# Nanobody swaps against glutaredoxin 2

A loop arginine marks this site on glutaredoxin 2 from Zetaproteobacteria, lying between a pair of cysteines and a patch of leucines and methionine. Nothing here is measured: all structures and binding effects are model predictions.

Target: MSTTTPLLPHIQMMSRRDCCLCDDAGAVITAAAEQGWCTWESINVEQDKGLLLRYGMDVPVLVSEGEVLFKHRVTAEQLESALLEIADRGREAA

Starting nanobody: QVQLQESGGGLVQAGGSLRLSCAASGTDISSADNGWYRQAPGKEREFVAAIFNSGITVYADSVKGRFTISRDNAKNTVYLQMNSLKPEDTAVYYCAVFDGSRSTRELYFYWGQGTQVTVSS

This is the structural model for those sequences.
Amino acid sequence: MSTTTPLLPHIQMMSRRDCCLCDDAGAVITAAAEQGWCTWESINVEQDKGLLLRYGMDVPVLVSEGEVLFKHRVTAEQLESALLEIADRGREAA
Amino acid sequence: QVQLQESGGGLVQAGGSLRLSCAASGTDISSADNGWYRQAPGKEREFVAAIFNSGITVYADSVKGRFTISRDNAKNTVYLQMNSLKPEDTAVYYCAVFDGSRSTRELYFYWGQGTQVTVSS
Repeated sequence: MSTTTPLLPHIQMMSRRDCCLCDDAGAVITAAAEQGWCTWESINVEQDKGLLLRYGMDVPVLVSEGEVLFKHRVTAEQLESALLEIADRGREAA
Repeated sequence: QVQLQESGGGLVQAGGSLRLSCAASGTDISSADNGWYRQAPGKEREFVAAIFNSGITVYADSVKGRFTISRDNAKNTVYLQMNSLKPEDTAVYYCAVFDGSRSTRELYFYWGQGTQVTVSS
């Protein structure tokens, strides 16, 4: 493990219980993560008033490094494009 | 089919109080999230308060401690109690209802027609 670990975009999906759109977005993100394009986590906003205020009426909300990428729905093509842009910015800033 | 009717607005002096009501028909507010937004002339519509289907309430910082959102499920009505009103609170206030559970793939977000609140100094 002497090589530099690749910097992958990390996606936080803001979600709520019983959310069909969250399930759909999660499937898209899962596919991208399985291809090695990103890491991700699902965050239940109902457990934090600040998150609920900020995202609760818009879930699912895909966020990376504090930036909202998508609200409500995302396609695989849209996500791939956004992930490429994030990766490019990370290389430039580093 | 969903209709939201706001009432209770008007002209009030700074420091005064108003209670806004939002009577809903065509939807059951107890299973939805309910909110109040406001729009002053020349500004974007901004969030004021929400009560989520769980009963949790959230408020914009500018109104916290002065405004209280509540609902009466039996009357299918959402309320906004506004105390210690300031001229900066002058706006058209809109009631909103939306699917808090996202249990279907159809997004909905219903707005009322708005009620004017004017706070004079």

Numbering is sequential along each chain, not by an antibody scheme. Initially, binder Asp33 forms a salt bridge with target Arg16, CDR2 covers target Leu52, Leu53 and Met57, and CDR3 reaches target Cys19, Cys20 and Leu21. Each round modifies the running best and is compared with it.

## CDR3 at the cysteines

In round 1, G100Q+R105H is predicted to engage the target more strongly and becomes the running best. Binder Gly100 offered a backbone hydrogen bond to target Arg16; glutamine instead lies against target Cys20 and Leu21 and bonds to their backbone. Binder His105 trades arginine's salt bridge with target Asp24 for a hydrogen bond. Salt bridges also form from binder Arg102 to target Asp18 and binder Glu106 to target Arg73. Neither swap can be credited alone.

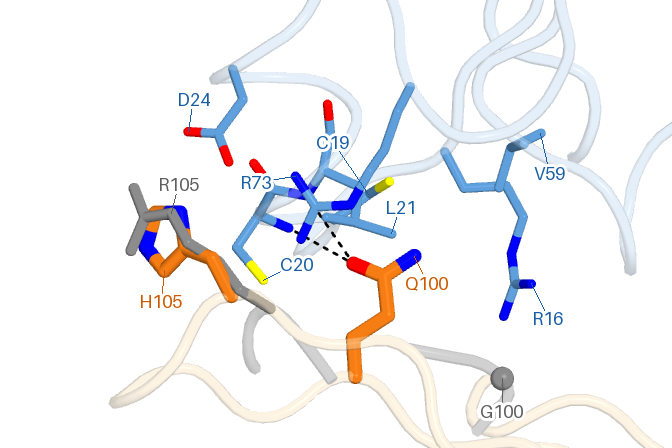
G100Q+R105H near target Cys20, Leu21 and Asp24, with old side chains gray, new ones orange and target residues blue. In every panel, a dashed line is a polar contact in that particular model; the text goes by what most predictions agree on, which may be fewer bonds.

## Around the arginine and the hydrophobic patch

Round 2, D33G+F52E, gives severely impaired binding in the model, with no reliable placement. The binder gives up Asp33's salt bridge and replaces the Phe52 ring, which covered target Arg16, Leu52, Gly56 and Met57, with a charge. Either could be costly.

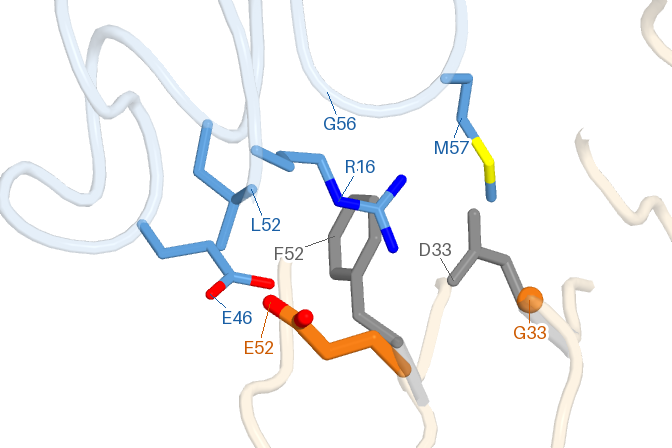
D33G+F52E overlaid on the earlier pose, beside target Arg16, Leu52 and Met57.

Round 3 brings V58T, and the predicted verdict is a far weaker binder that docks uncertainly. Binder Val58 rested on target Leu52 and Leu53. Threonine is similar in size, so its hydroxyl probably suits these leucines poorly.

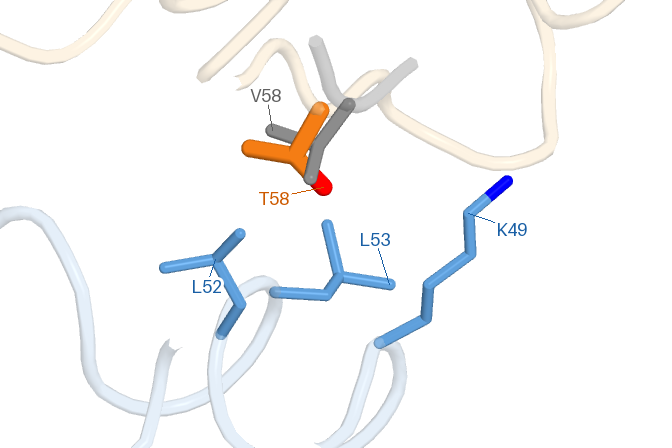
V58T beside target Leu52 and Leu53.

In round 4, R102K is computed to be affinity-neutral and is not kept. Binder Arg102's salt bridge with target Asp18 gives way to glancing contact, suggesting the bridge matters little.

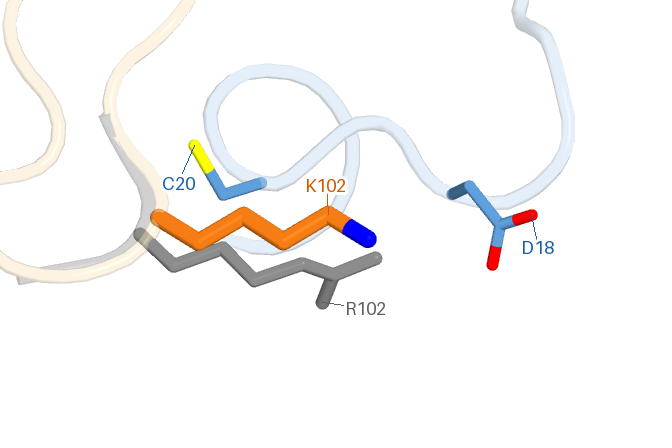
R102K near target Asp18 and Cys20.

Round 5's N53D+R102K is predicted to engage the target far less strongly, without a dependable pose. Since R102K alone is tolerated, suspicion falls on losing binder Asn53, which hydrogen-bonds to target Arg16. Aspartate might seem a good partner for arginine, and the contacts do not explain the result.

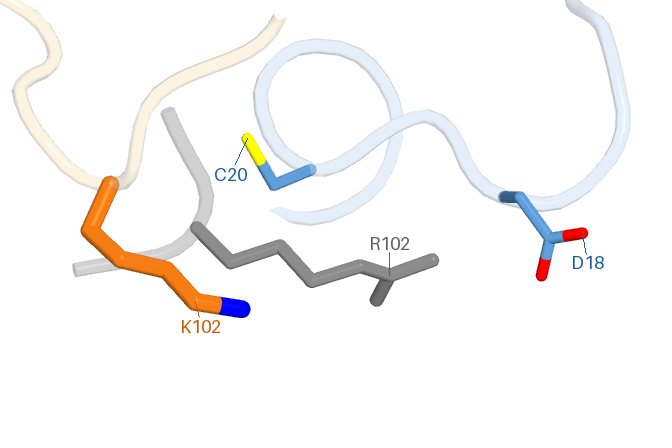
R102K from the round 5 variant, overlaid on the earlier pose near target Asp18 and Cys20.

For N34I+F52I in round 6, modelled binding drops sharply and the placement is again uncertain. Binder Asn34 has no stable target contact, while isoleucine at 52 lacks phenylalanine's broad face. Lost coverage is plausible, but so is a disturbed CDR1.

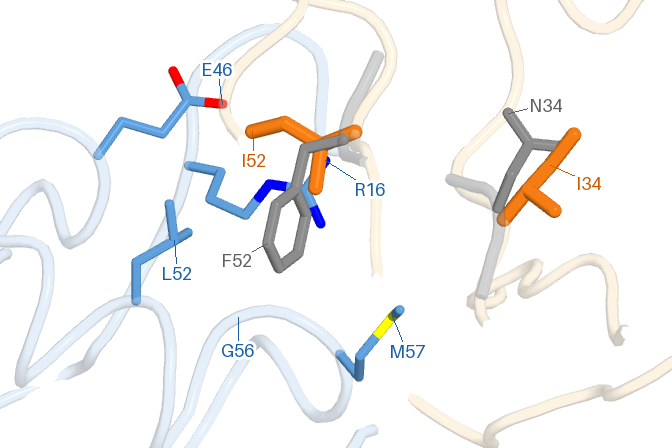
N34I+F52I overlaid on the earlier pose, near target Arg16, Leu52 and Met57.

## CDR3 along the target loops

Round 7's F98R is judged an improved binder by the model and is carried forward. Binder Phe98 simply leaned on target Met57. Arginine keeps that contact and adds hydrogen bonds to the backbone of target Met57 and Val59, apparently outweighing the nearby like charge of target Arg16.

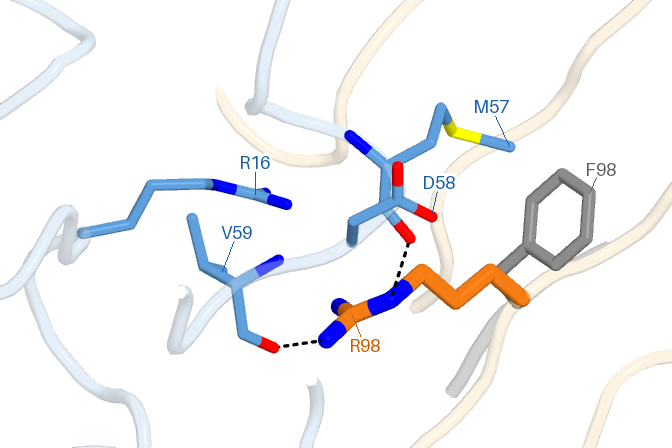
F98R among target Arg16, Met57 and Val59.

In round 8, S101D is predicted to leave affinity about the same and is set aside. Serine and aspartate both only graze target Cys20, leaving the new charge without an evident partner.

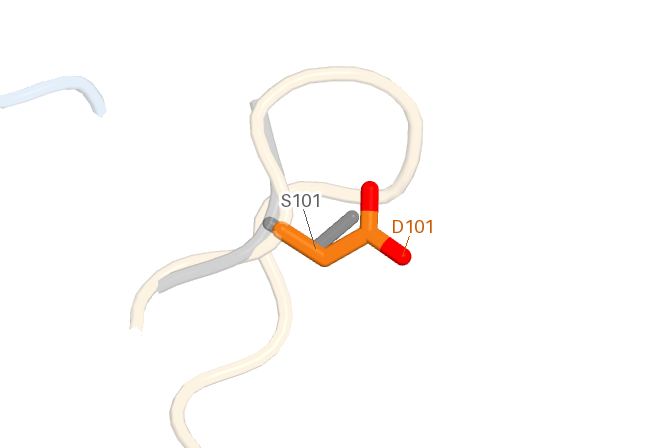
S101D, with no target residue close enough to draw.

Round 9's Q100K+R102N is expected to engage the target less strongly. Binder Gln100's bonds to the backbone of target Asp18 and Cys20 disappear, and lysine puts another positive charge near target Arg16. Binder Asn102 loses the salt bridge to target Asp18. Repulsion and lost bonds may both contribute.

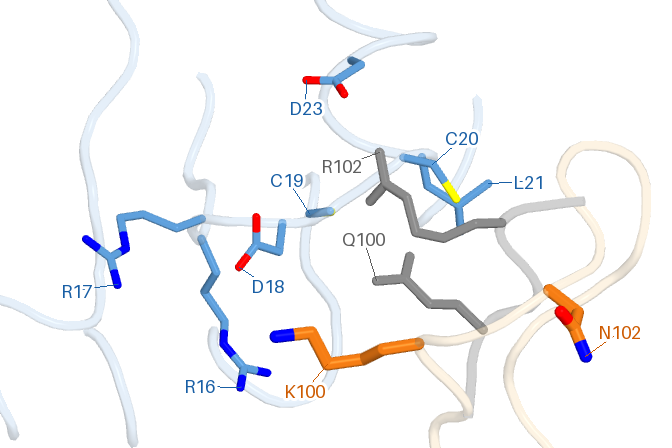
Q100K+R102N near target Arg16, Asp18 and Cys20.

With S101T+F109N in round 10, the model reports greatly impaired binding. Binder position 101 still only brushes target Cys20, but Asn109 abandons phenylalanine's contact with target Met57, and the binder's bonds to target Asp18 vanish. The missing ring is the likelier cause, though it is not tested alone.

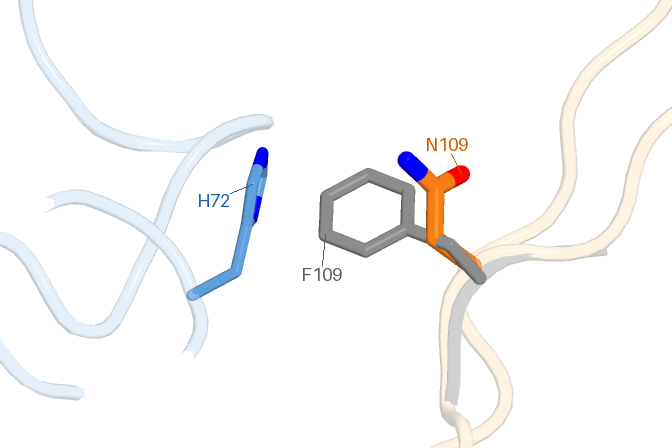
F109N near target His72, with the old binder overlaid on the new pose.

Round 11, I56T+L107I, yields a predicted weaker binder. Binder Thr56 still meets target Leu52, with less nonpolar surface, while binder Ile107 keeps target Leu21 but loses His72. Poorer packing at either place could be responsible.

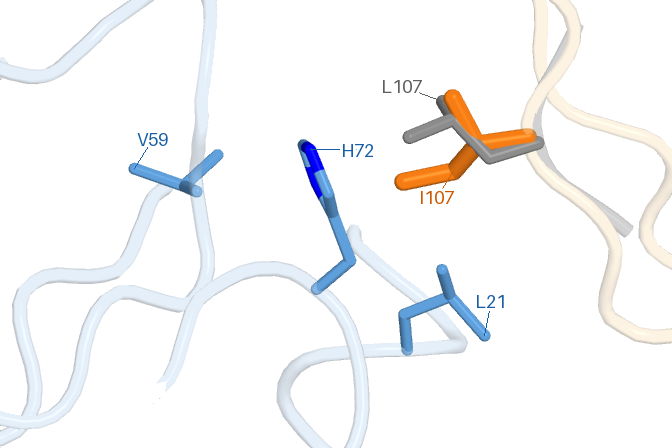
L107I near target Leu21, Val59 and His72.

In round 12, D99Y+S101R is computed to enhance affinity and becomes the running best. Binder position 99 has no lasting target contact before or after, and 101 still only skims target Cys20. Binder Gln100, however, gains contact with target Cys19 and Leu21 and moves a backbone-directed hydrogen bond from target Asp18 to Leu21. The benefit may come indirectly, through loop shape.

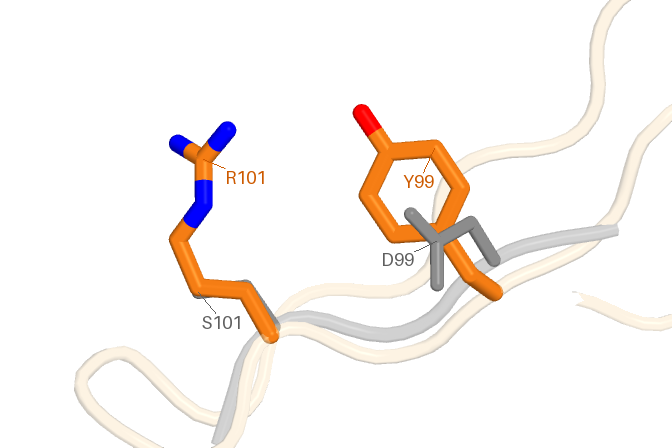
D99Y+S101R, with no target residue close enough to draw.

## The CDR2 flank and neighboring loops

Round 13's I56L is predicted to engage the target more strongly and is retained. Binder Leu56 keeps isoleucine's contact with target Leu52 and also reaches target Glu46, probably because it branches farther from the backbone. Binder Phe109 also packs against target Met57 in this model.

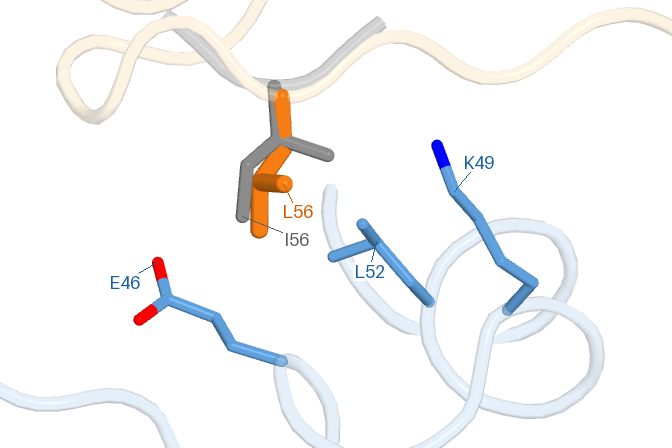
I56L beside target Glu46, Lys49 and Leu52.

G35P+T57R, in round 14, leaves modelled binding essentially unaltered and is not adopted. Binder Pro35 packs against target Met57, which glycine hardly reached, but binder Ala50 and Phe109 lose that contact, perhaps cancelling the gain. Binder position 57 bonds to target Lys49 through its backbone with either side chain.

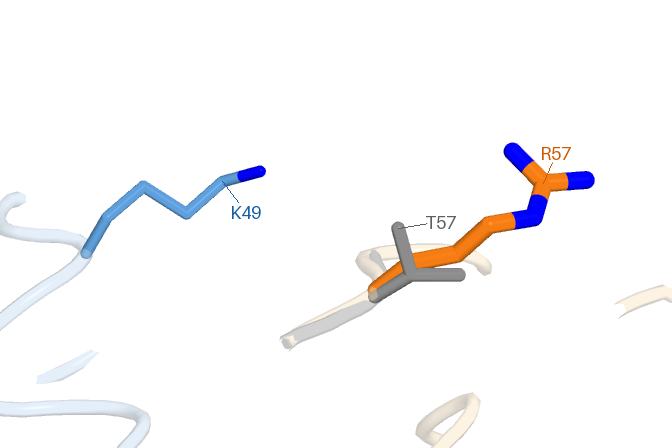
T57R beside target Lys49.

Round 15's Y59F comes out as an equivalent binder in the prediction, so tyrosine stays. Either ring only just reaches target Leu53, and the hydroxyl appears dispensable.

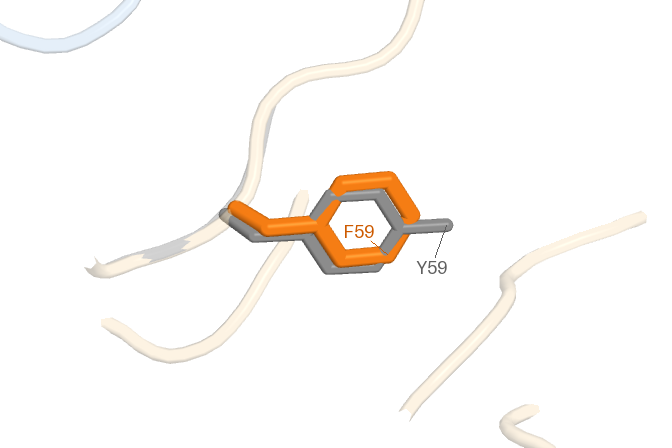
Y59F, with no target residue close enough to draw.

In round 16, F52T is predicted to reduce affinity. Binder Thr52 still touches target Arg16 and Leu52 but no longer Gly56 or Met57, suggesting that the ring's breadth matters.

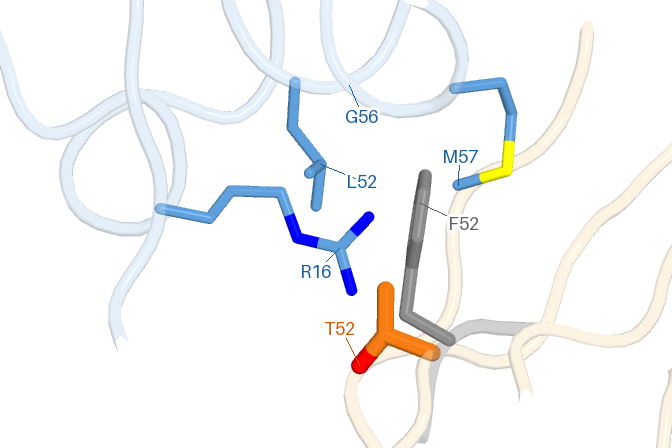
F52T near target Arg16, Leu52, Gly56 and Met57.

Round 17's Q100S is expected to engage the target less strongly. Binder Gln100 lies along target Cys19, Cys20 and Leu21 and bonds to their stretch of backbone. Serine, apparently too short, merely grazes Cys20.

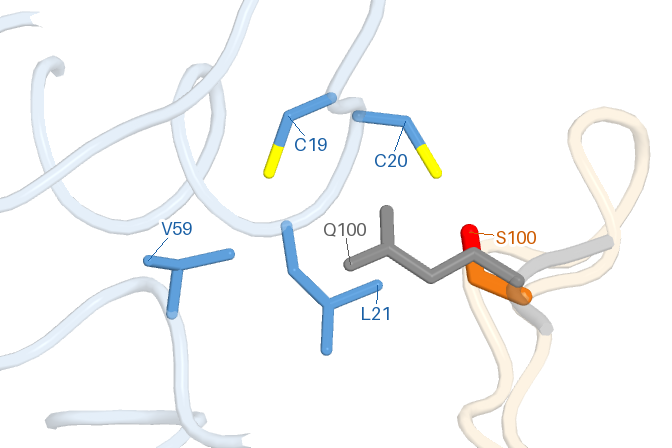
Q100S near target Cys19, Cys20 and Leu21.

## The resulting interface

The best design overall is that of round 13, carrying I56L+F98R+D99Y+Q100 in place of Gly100, together with S101R+R105H. It is predicted to bind far better than the start, with a confidently modelled interface.

Final nanobody: QVQLQESGGGLVQAGGSLRLSCAASGTDISSADNGWYRQAPGKEREFVAAIFNSGLTVYADSVKGRFTISRDNAKNTVYLQMNSLKPEDTAVYYCAVRYQRRSTHELYFYWGQGTQVTVSS

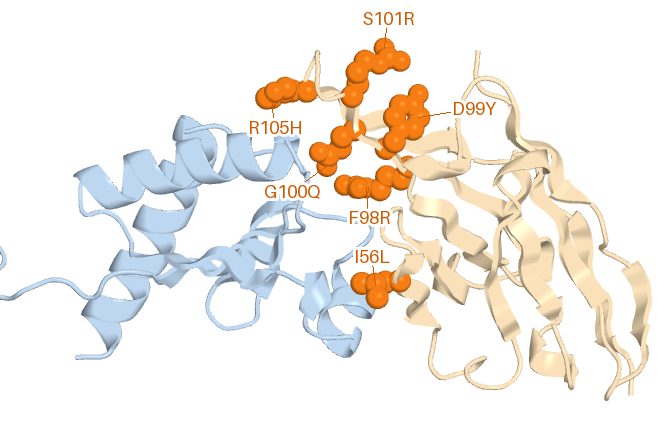
The whole final complex, target pale blue and binder pale orange, with side chains that differ from the start as orange spheres.

The predictions favor nonpolar cover over target Leu52, Leu53 and Met57: on the binder, a broad ring at 52, leucine at 56, valine at 58 and probably phenylalanine at 109. They also favor long hydrogen-bonding side chains that reach the target's backbone, namely binder Arg98 at target Met57 and Val59, and binder Gln100 at target Cys20 and Leu21. Binder Asp33 and Asn53 appear worth keeping against target Arg16, as do binder His105 at target Asp24 and binder Leu107 at target Leu21 and His72, though none is varied alone.

Binder positions 59 and 101 are more permissive, and 102 accepts lysine. The predictions argue against small or polar replacements on the hydrophobic patch, a short side chain at binder position 100, and choosing residues near target Arg16 by charge alone.